# Mutations in an antibody Fv modelled against a DUF1844 domain-containing protein

The target was a DUF1844 domain-containing protein from an Acidobacteriota bacterium.

Target sequence: MADQPQITFTLFVLSLAASAEIHLGSLPPPGSDKPQPPNLKAASHLIEVLAMLKDKTSGNLDEDEERRVDSVLYDLRLRFVEASGGEKRVVEP

Starting Fv, numbered sequentially along each chain: VH: EVQLVESGGGLVKPGGSLKLSCAASGFTFRYFYMSWVRQTPEKRLEWVATISSRSDRIYYPDSVKGRFTISRDNAKNSLYLQMSSLRSEDTAMYYCARGAGGAAFYGYFGYWGQGTSVTVSS VL: EIVLTQSPALMAASPGEKVTITCSVSLSSSDNIFFWYQQKSETSPKPWIYGTSNLASGVPVRFSGSGSGTSYSLTISSMEAEDAATYYCQQERGDSLTFGGGTKLEIK

Here is the predicted structure of the unmutated complex.
């Protein structure tokens, strides 16, 4: 069996962030060039999962990991507000 | 399609200044972290600067910190690099690169422009 | 300061050969994120592998990435002529982004 890469907290956080970005309409899903319309319920759920992971890992993250999850949550929450506030949507070609 | 077009390169004397521009199209520019990456004549790749979607997070390596300023204008879909106190070591092809979709400083350079050449020479 | 050392700097392979390019990291971190880029003559680099082992869009399945800690690799299971290029590894750790020196891969 081929070697599997070691999963890290950062890689897991970034995979969840990418999924949230797809649901926010910022990234196209795998195998597509076009973003999908936002699914705010799914995006909100993934943001809540990330917030829960931050809470459950409190005191067990090194400085770089903590900064990473905080940055991801900050950016996703801002994008969620933009998507939910009726901001004009720019359609990618 | 995603397009990144750099401009503003040229020949400049040591100690001089130069401003690079990058025009972006084919994606929602304001959603993405943007970066400058350079390639030296020796073909080494060097990260130069990164700016977040809202310009509230900006990162530089020590080699350019204090001399280079990255900025963006989301209304014009444009990225900039103001370079000052230029040195011969700054000679390179400068690429505009699209980063992460705004969720994190991911460091993934998913799209690159064709570059603009900067030569620092007496 | 984090240093990435790629090995070898130059290699050649015949069609069908297995190719392995390595990238060593001077300091291990739990926050390491690894990427690979392919660059052909007179073109800009292209994303090739992200997150250590995930193939970028359009990358043939004969490519794979692996690694952990201080040692990461890009493998081509069966060399093809179109794979001749320069490959760069890249690390993201915290707010620092570092590239390896590159490996030029030629077809025999």

All structures and binding changes were computed predictions, not measurements.

## CDR-H3, CDR-L1 and CDR-H2

The first mutant combined heavy-chain G102R with light-chain I33T. Gly102 had grazed target Glu21 and Asp75, while Ile33 packed against target Thr10 and Leu14. The mutant was expected to be a weaker binder than the starting design, the initial incumbent. No reliable pose emerged, and neither mutation could be singled out.

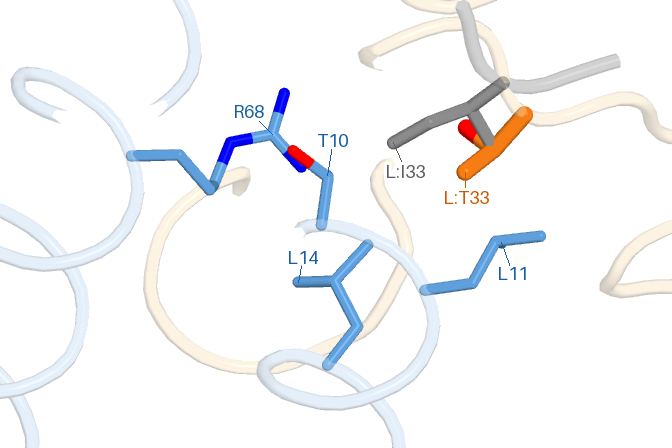
Light-chain I33T near target Thr10, Leu11, Leu14 and Arg68, with the old side chain gray, the new one orange and target residues blue. Throughout, dashed lines are the polar contacts of just the one model drawn; the text follows the consensus of the predictions, so the two can differ.

Heavy-chain D56L replaced an aspartate hydrogen-bonded to target Tyr74. A weaker binder was predicted. Leu56 packed against Tyr74 instead, and a bulky hydrophobic group may have suited this partly polar site poorly.

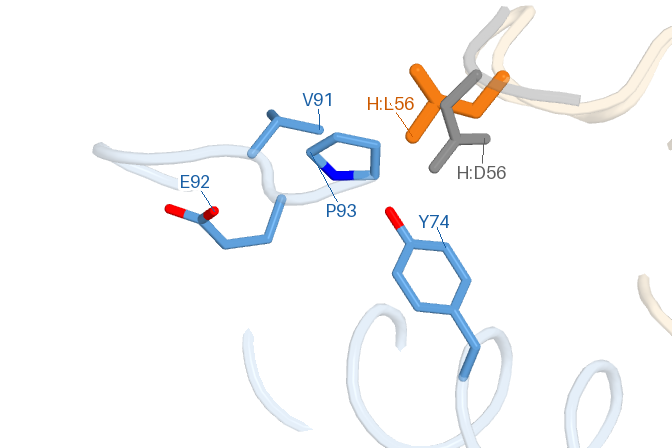
Heavy-chain D56L beside target Tyr74, Val91, Glu92 and Pro93.

Light-chain I33K altered the isoleucine lying against target Thr10 and Leu14. This mutant was expected to be a much weaker binder. It could not be placed with confidence, plausibly because a charged amine is costly to bury against leucine.

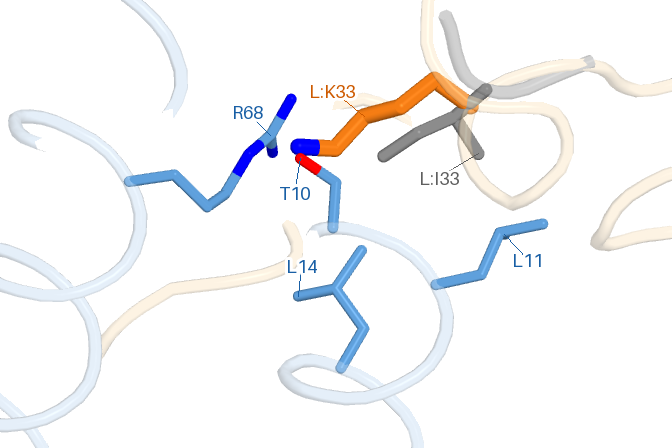
Light-chain I33K, laid onto the earlier design's pose, near target Thr10, Leu11, Leu14 and Arg68.

Heavy-chain G102S was paired with light-chain I33V, changing the glycine near target Glu21 and Asp75 and the isoleucine on target Thr10 and Leu14. The pair was expected to give a much stronger binder and became the incumbent. Ser102 hydrogen-bonded to Glu21, including through backbone, and Val33 retained the Leu14 contact. Heavy-chain Ala104 now packed against target Ala17 and Ala18, and heavy-chain Tyr31 bonded to target Arg79. The Fv may have seated more closely, although the credit could not be divided between the mutations.

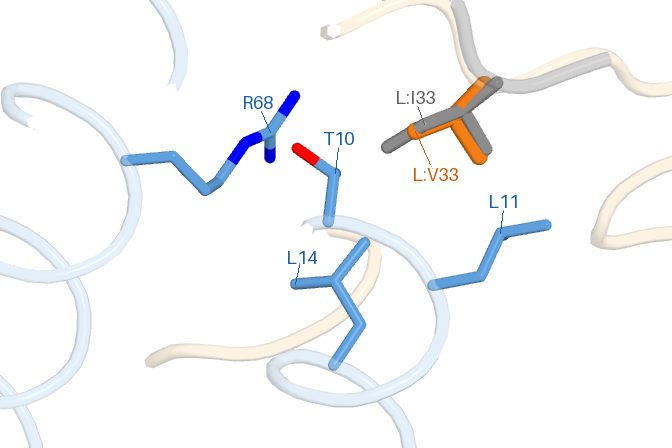
Light-chain I33V near target Thr10, Leu11, Leu14 and Arg68.

## Charged and aromatic contacts

The next mutant carried heavy-chain R54D and light-chain R93N. Arg54 had packed against target Leu78 and formed salt bridges with target Glu82 and Glu87, while Arg93 paired with target Asp64. A much weaker binder was expected. Asp54 only brushed Leu78, and Asn93 only brushed target Asp64 and Arg68. Removing positive charge opposite acidic residues was a likely cause.

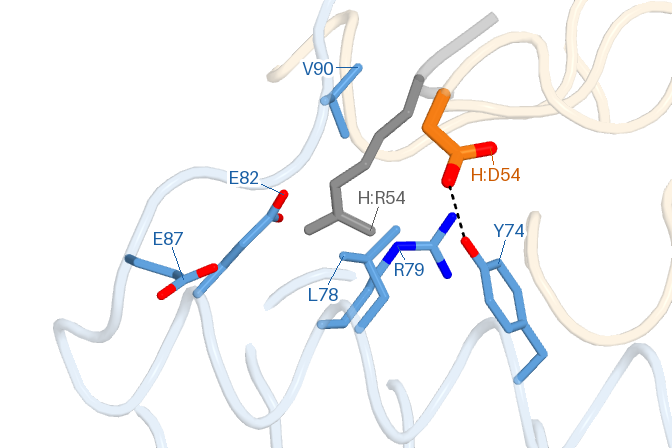
Heavy-chain R54D near target Leu78, Arg79, Glu82 and Glu87.

Heavy-chain F32Y added a hydroxyl to a ring resting on target Leu27. The prediction was for a much weaker binder. Tyr32 hydrogen-bonded to the backbone of target Ser26 instead, while heavy-chain Ala103 and Ala104 lost contacts with target Glu21, Leu76 and Ala18. Accommodating the hydroxyl apparently cost useful packing.

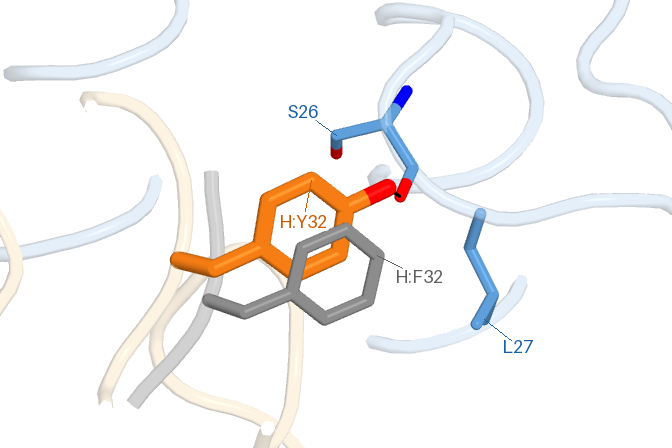
Heavy-chain F32Y beside target Ser26 and Leu27.

Heavy-chain R54D was then made alone, removing the arginine that engaged target Leu78, Glu82 and Glu87. It was expected to be a much weaker binder, so the light-chain mutation was not needed for such a loss. Asp54 scarcely reached Leu78, and heavy-chain Tyr31, Phe32 and Arg57 also lost contacts. A short, negative side chain probably could not replace arginine's reach and charge.

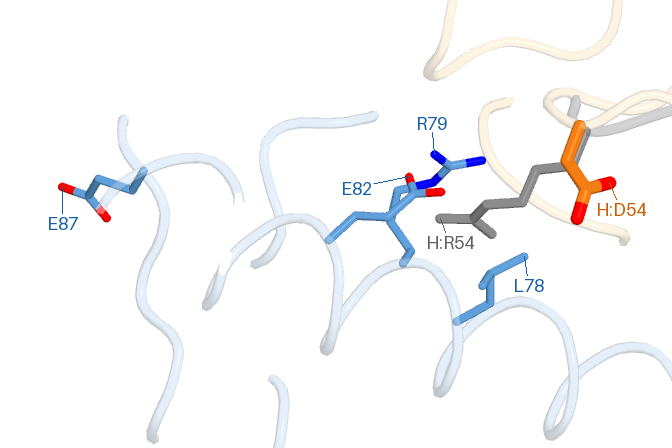
Heavy-chain R54D near target Leu78, Arg79, Glu82 and Glu87.

## Heavy-chain loops around target Glu21, Leu27 and Tyr74

Heavy-chain S102Y enlarged the serine hydrogen-bonded to target Glu21. The mutant was expected to be a weaker binder. Tyr102 kept the backbone bond and packed against target Glu21 and Arg79, but the side-chain bond disappeared. A small hydroxyl donor seemed to serve this carboxylate better than a ring.

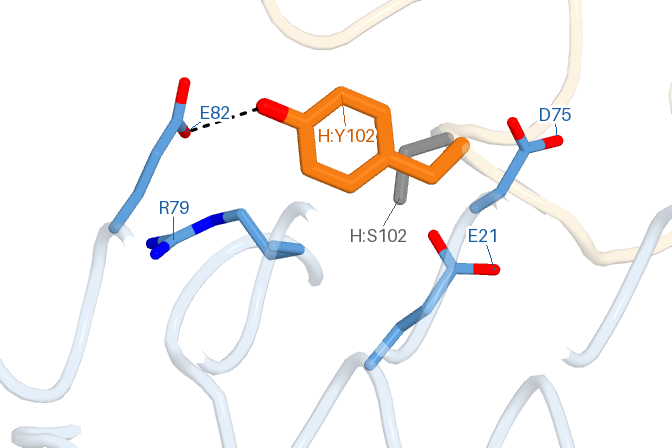
Heavy-chain S102Y among target Glu21, Asp75, Arg79 and Glu82.

Heavy-chain A100Y replaced an alanine in marginal contact with target Leu27. A stronger binder was predicted, and the mutation joined heavy-chain G102S and light-chain I33V in the incumbent. Tyr100 packed against target Ala18 and Leu27, probably covering nonpolar surface beyond alanine's reach. Light-chain Asp31 also gained a backbone hydrogen bond with target Arg68.

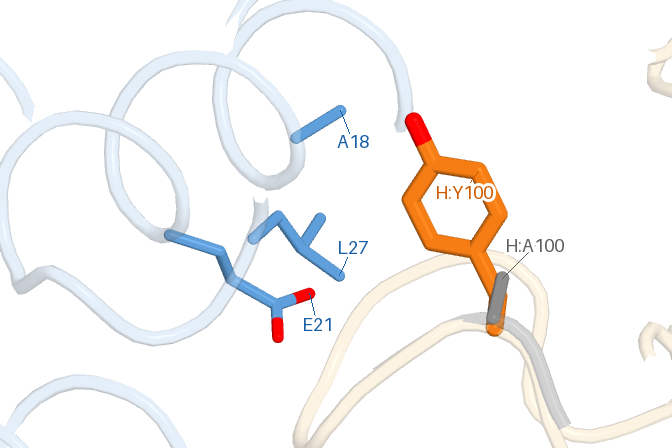
Heavy-chain A100Y near target Ala18, Glu21 and Leu27.

Heavy-chain D56S removed a carboxylate that hydrogen-bonded to and packed against target Tyr74 but lay near the like charge of target Asp75. The mutant was expected to be a comparable binder and was not retained. Ser56 kept only the packing, so relief of repulsion may have offset the lost bond. This suggested that leucine's earlier penalty reflected its size or hydrophobicity more than the missing bond.

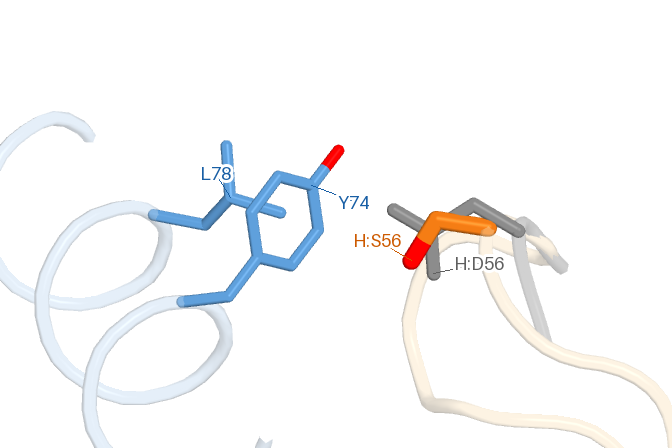
Heavy-chain D56S beside target Tyr74 and Leu78.

Heavy-chain G101H added a side chain where glycine had lightly touched target Glu21 and Leu27. This was expected to yield a much weaker binder. His101 packed against target Ala18, Glu21 and Leu27, but heavy-chain Tyr100 lost its Ala18 contact. The adjacent rings may have competed for space, or the loop may have needed glycine's flexibility.

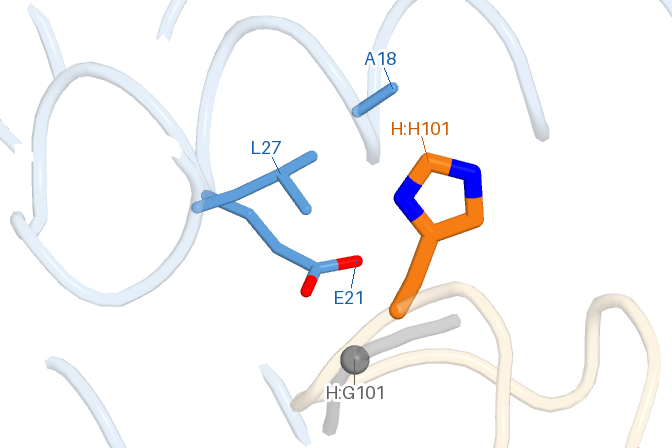
Heavy-chain G101H near target Ala18, Glu21 and Leu27.

Heavy-chain F32Y/R54D changed residues that, in this incumbent, packed against target Leu27 and Leu78, respectively. A weaker binder was expected. Tyr32 again bonded to the backbone of target Ser26, and Asp54 bonded to target Tyr74, apparently without making up for the lost packing. The penalty was milder than for either mutation in the previous incumbent, perhaps partly because Arg54 now had no salt bridge to lose.

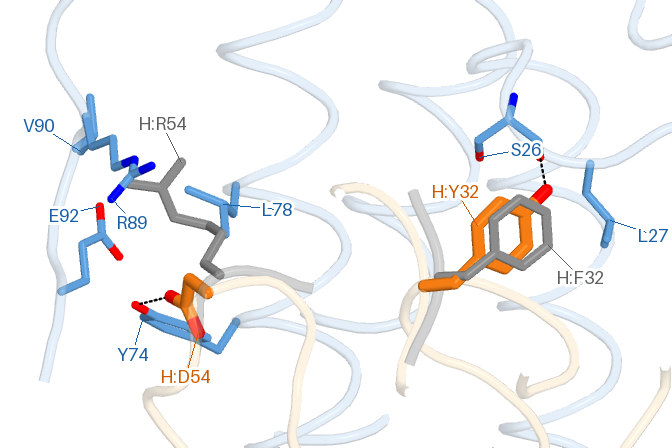
Heavy-chain F32Y/R54D near target Ser26, Leu27, Tyr74 and Leu78.

## CDR-L1, CDR-H1 and CDR-L3

Light-chain N32A shortened a residue with no persistent target contact. Predicted binding was essentially unchanged, and the incumbent stayed. Ala32 likewise made no steady contact, consistent with a position contributing little to the interface.

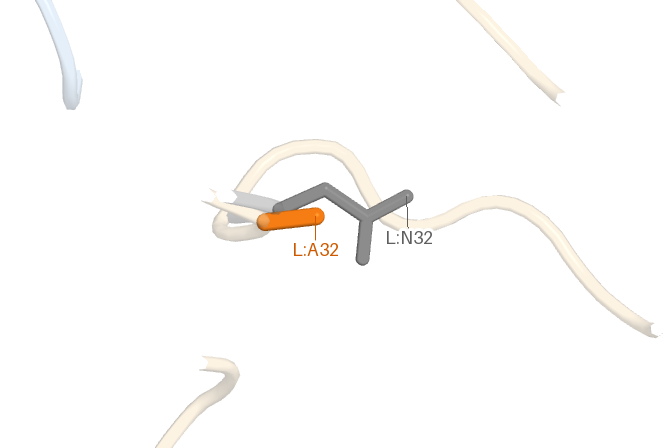
Light-chain N32A, with no target residue close enough to be drawn.

Heavy-chain R30S removed an arginine salt-bridged to target Glu82. The mutant was expected to be about as strong a binder as the incumbent and was not adopted. Ser30 made no lasting contact, but heavy-chain Arg54 took up the bridge to Glu82, suggesting that either arginine could supply it.

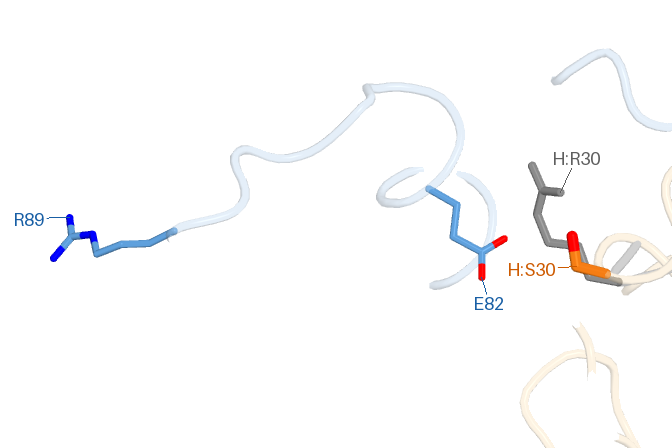
Heavy-chain R30S near target Glu82 and Arg89.

Light-chain V33T exchanged a methyl for a hydroxyl in the valine lying against target Leu14. A much weaker binder was predicted. Thr33 still touched Leu14, but the pose shifted, and heavy-chain Tyr31 and Phe32 lost their respective bond to target Arg79 and packing on target Leu27. Because threonine and valine are similar in size, polarity was the likely problem, in keeping with the earlier threonine and lysine mutants.

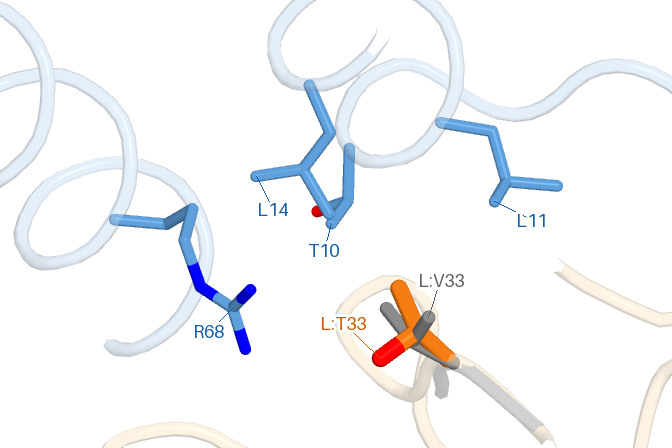
Light-chain V33T near target Thr10, Leu11, Leu14 and Arg68.

Heavy-chain F32Y was combined with light-chain E92D. Phe32 had rested on target Leu27, and Glu92 had both packed against and salt-bridged target Arg68. The mutant was expected to be a weaker binder. Tyr32 again turned to the backbone of target Ser26, while Asp92 kept the salt bridge and traded packing for a backbone hydrogen bond. F32Y could have accounted for the loss, so the effect of E92D remained unresolved.

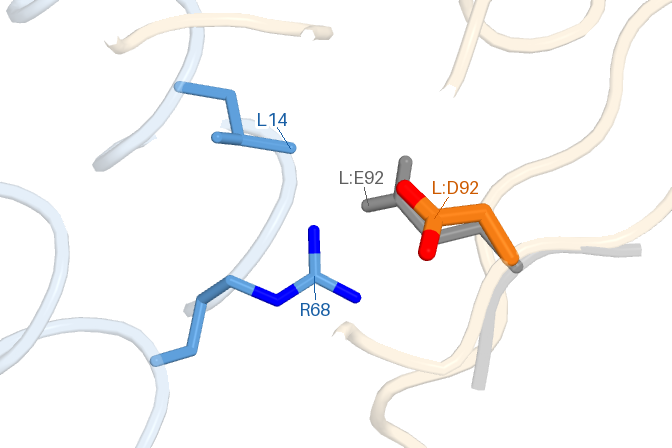
Light-chain E92D near target Leu14 and Arg68.

## The resulting interface

The best design carried heavy-chain A100Y/G102S and light-chain I33V. It had a confidently modelled interface and was expected to be a much stronger binder than the starting Fv.

Its sequence: VH: EVQLVESGGGLVKPGGSLKLSCAASGFTFRYFYMSWVRQTPEKRLEWVATISSRSDRIYYPDSVKGRFTISRDNAKNSLYLQMSSLRSEDTAMYYCARGYGSAAFYGYFGYWGQGTSVTVSS VL: EIVLTQSPALMAASPGEKVTITCSVSLSSSDNVFFWYQQKSETSPKPWIYGTSNLASGVPVRFSGSGSGTSYSLTISSMEAEDAATYYCQQERGDSLTFGGGTKLEIK

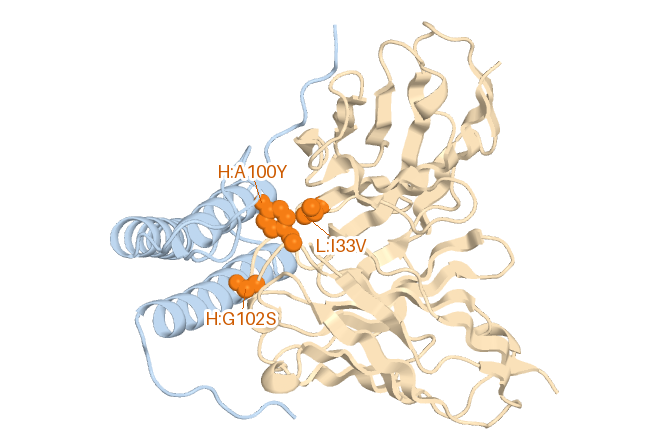
The whole complex, with the target pale blue, the binder pale orange and side chains differing from the start as orange spheres.

The predictions favored nonpolar packing on target Leu14, Ala18 and Leu27. This came from a branched hydrophobic residue at light-chain position 33, with valine in the best design, and from heavy-chain Phe32 and Tyr100. Around target Glu21, they favored small heavy-chain residues: glycine at 101 and a hydrogen-bonding serine at 102, followed by Ala103 and Ala104.

Heavy-chain Arg54 was preferred to aspartate near target Leu78 and Glu82, whereas heavy-chain Arg30 and light-chain Asn32 were replaceable. Heavy-chain position 56 accepted aspartate or serine. Salt bridges from heavy-chain Arg57 to target Asp75, and from light-chain Asp31 and Glu92 to target Arg68, persisted, although their individual value was not isolated.

The predictions disfavored polar or charged residues at light-chain 33 and, in the heavy chain, a hydroxyl on the ring at 32, leucine at 56, and rings at 101 or 102. New contacts tended not to help when they displaced existing packing or hydrogen bonds.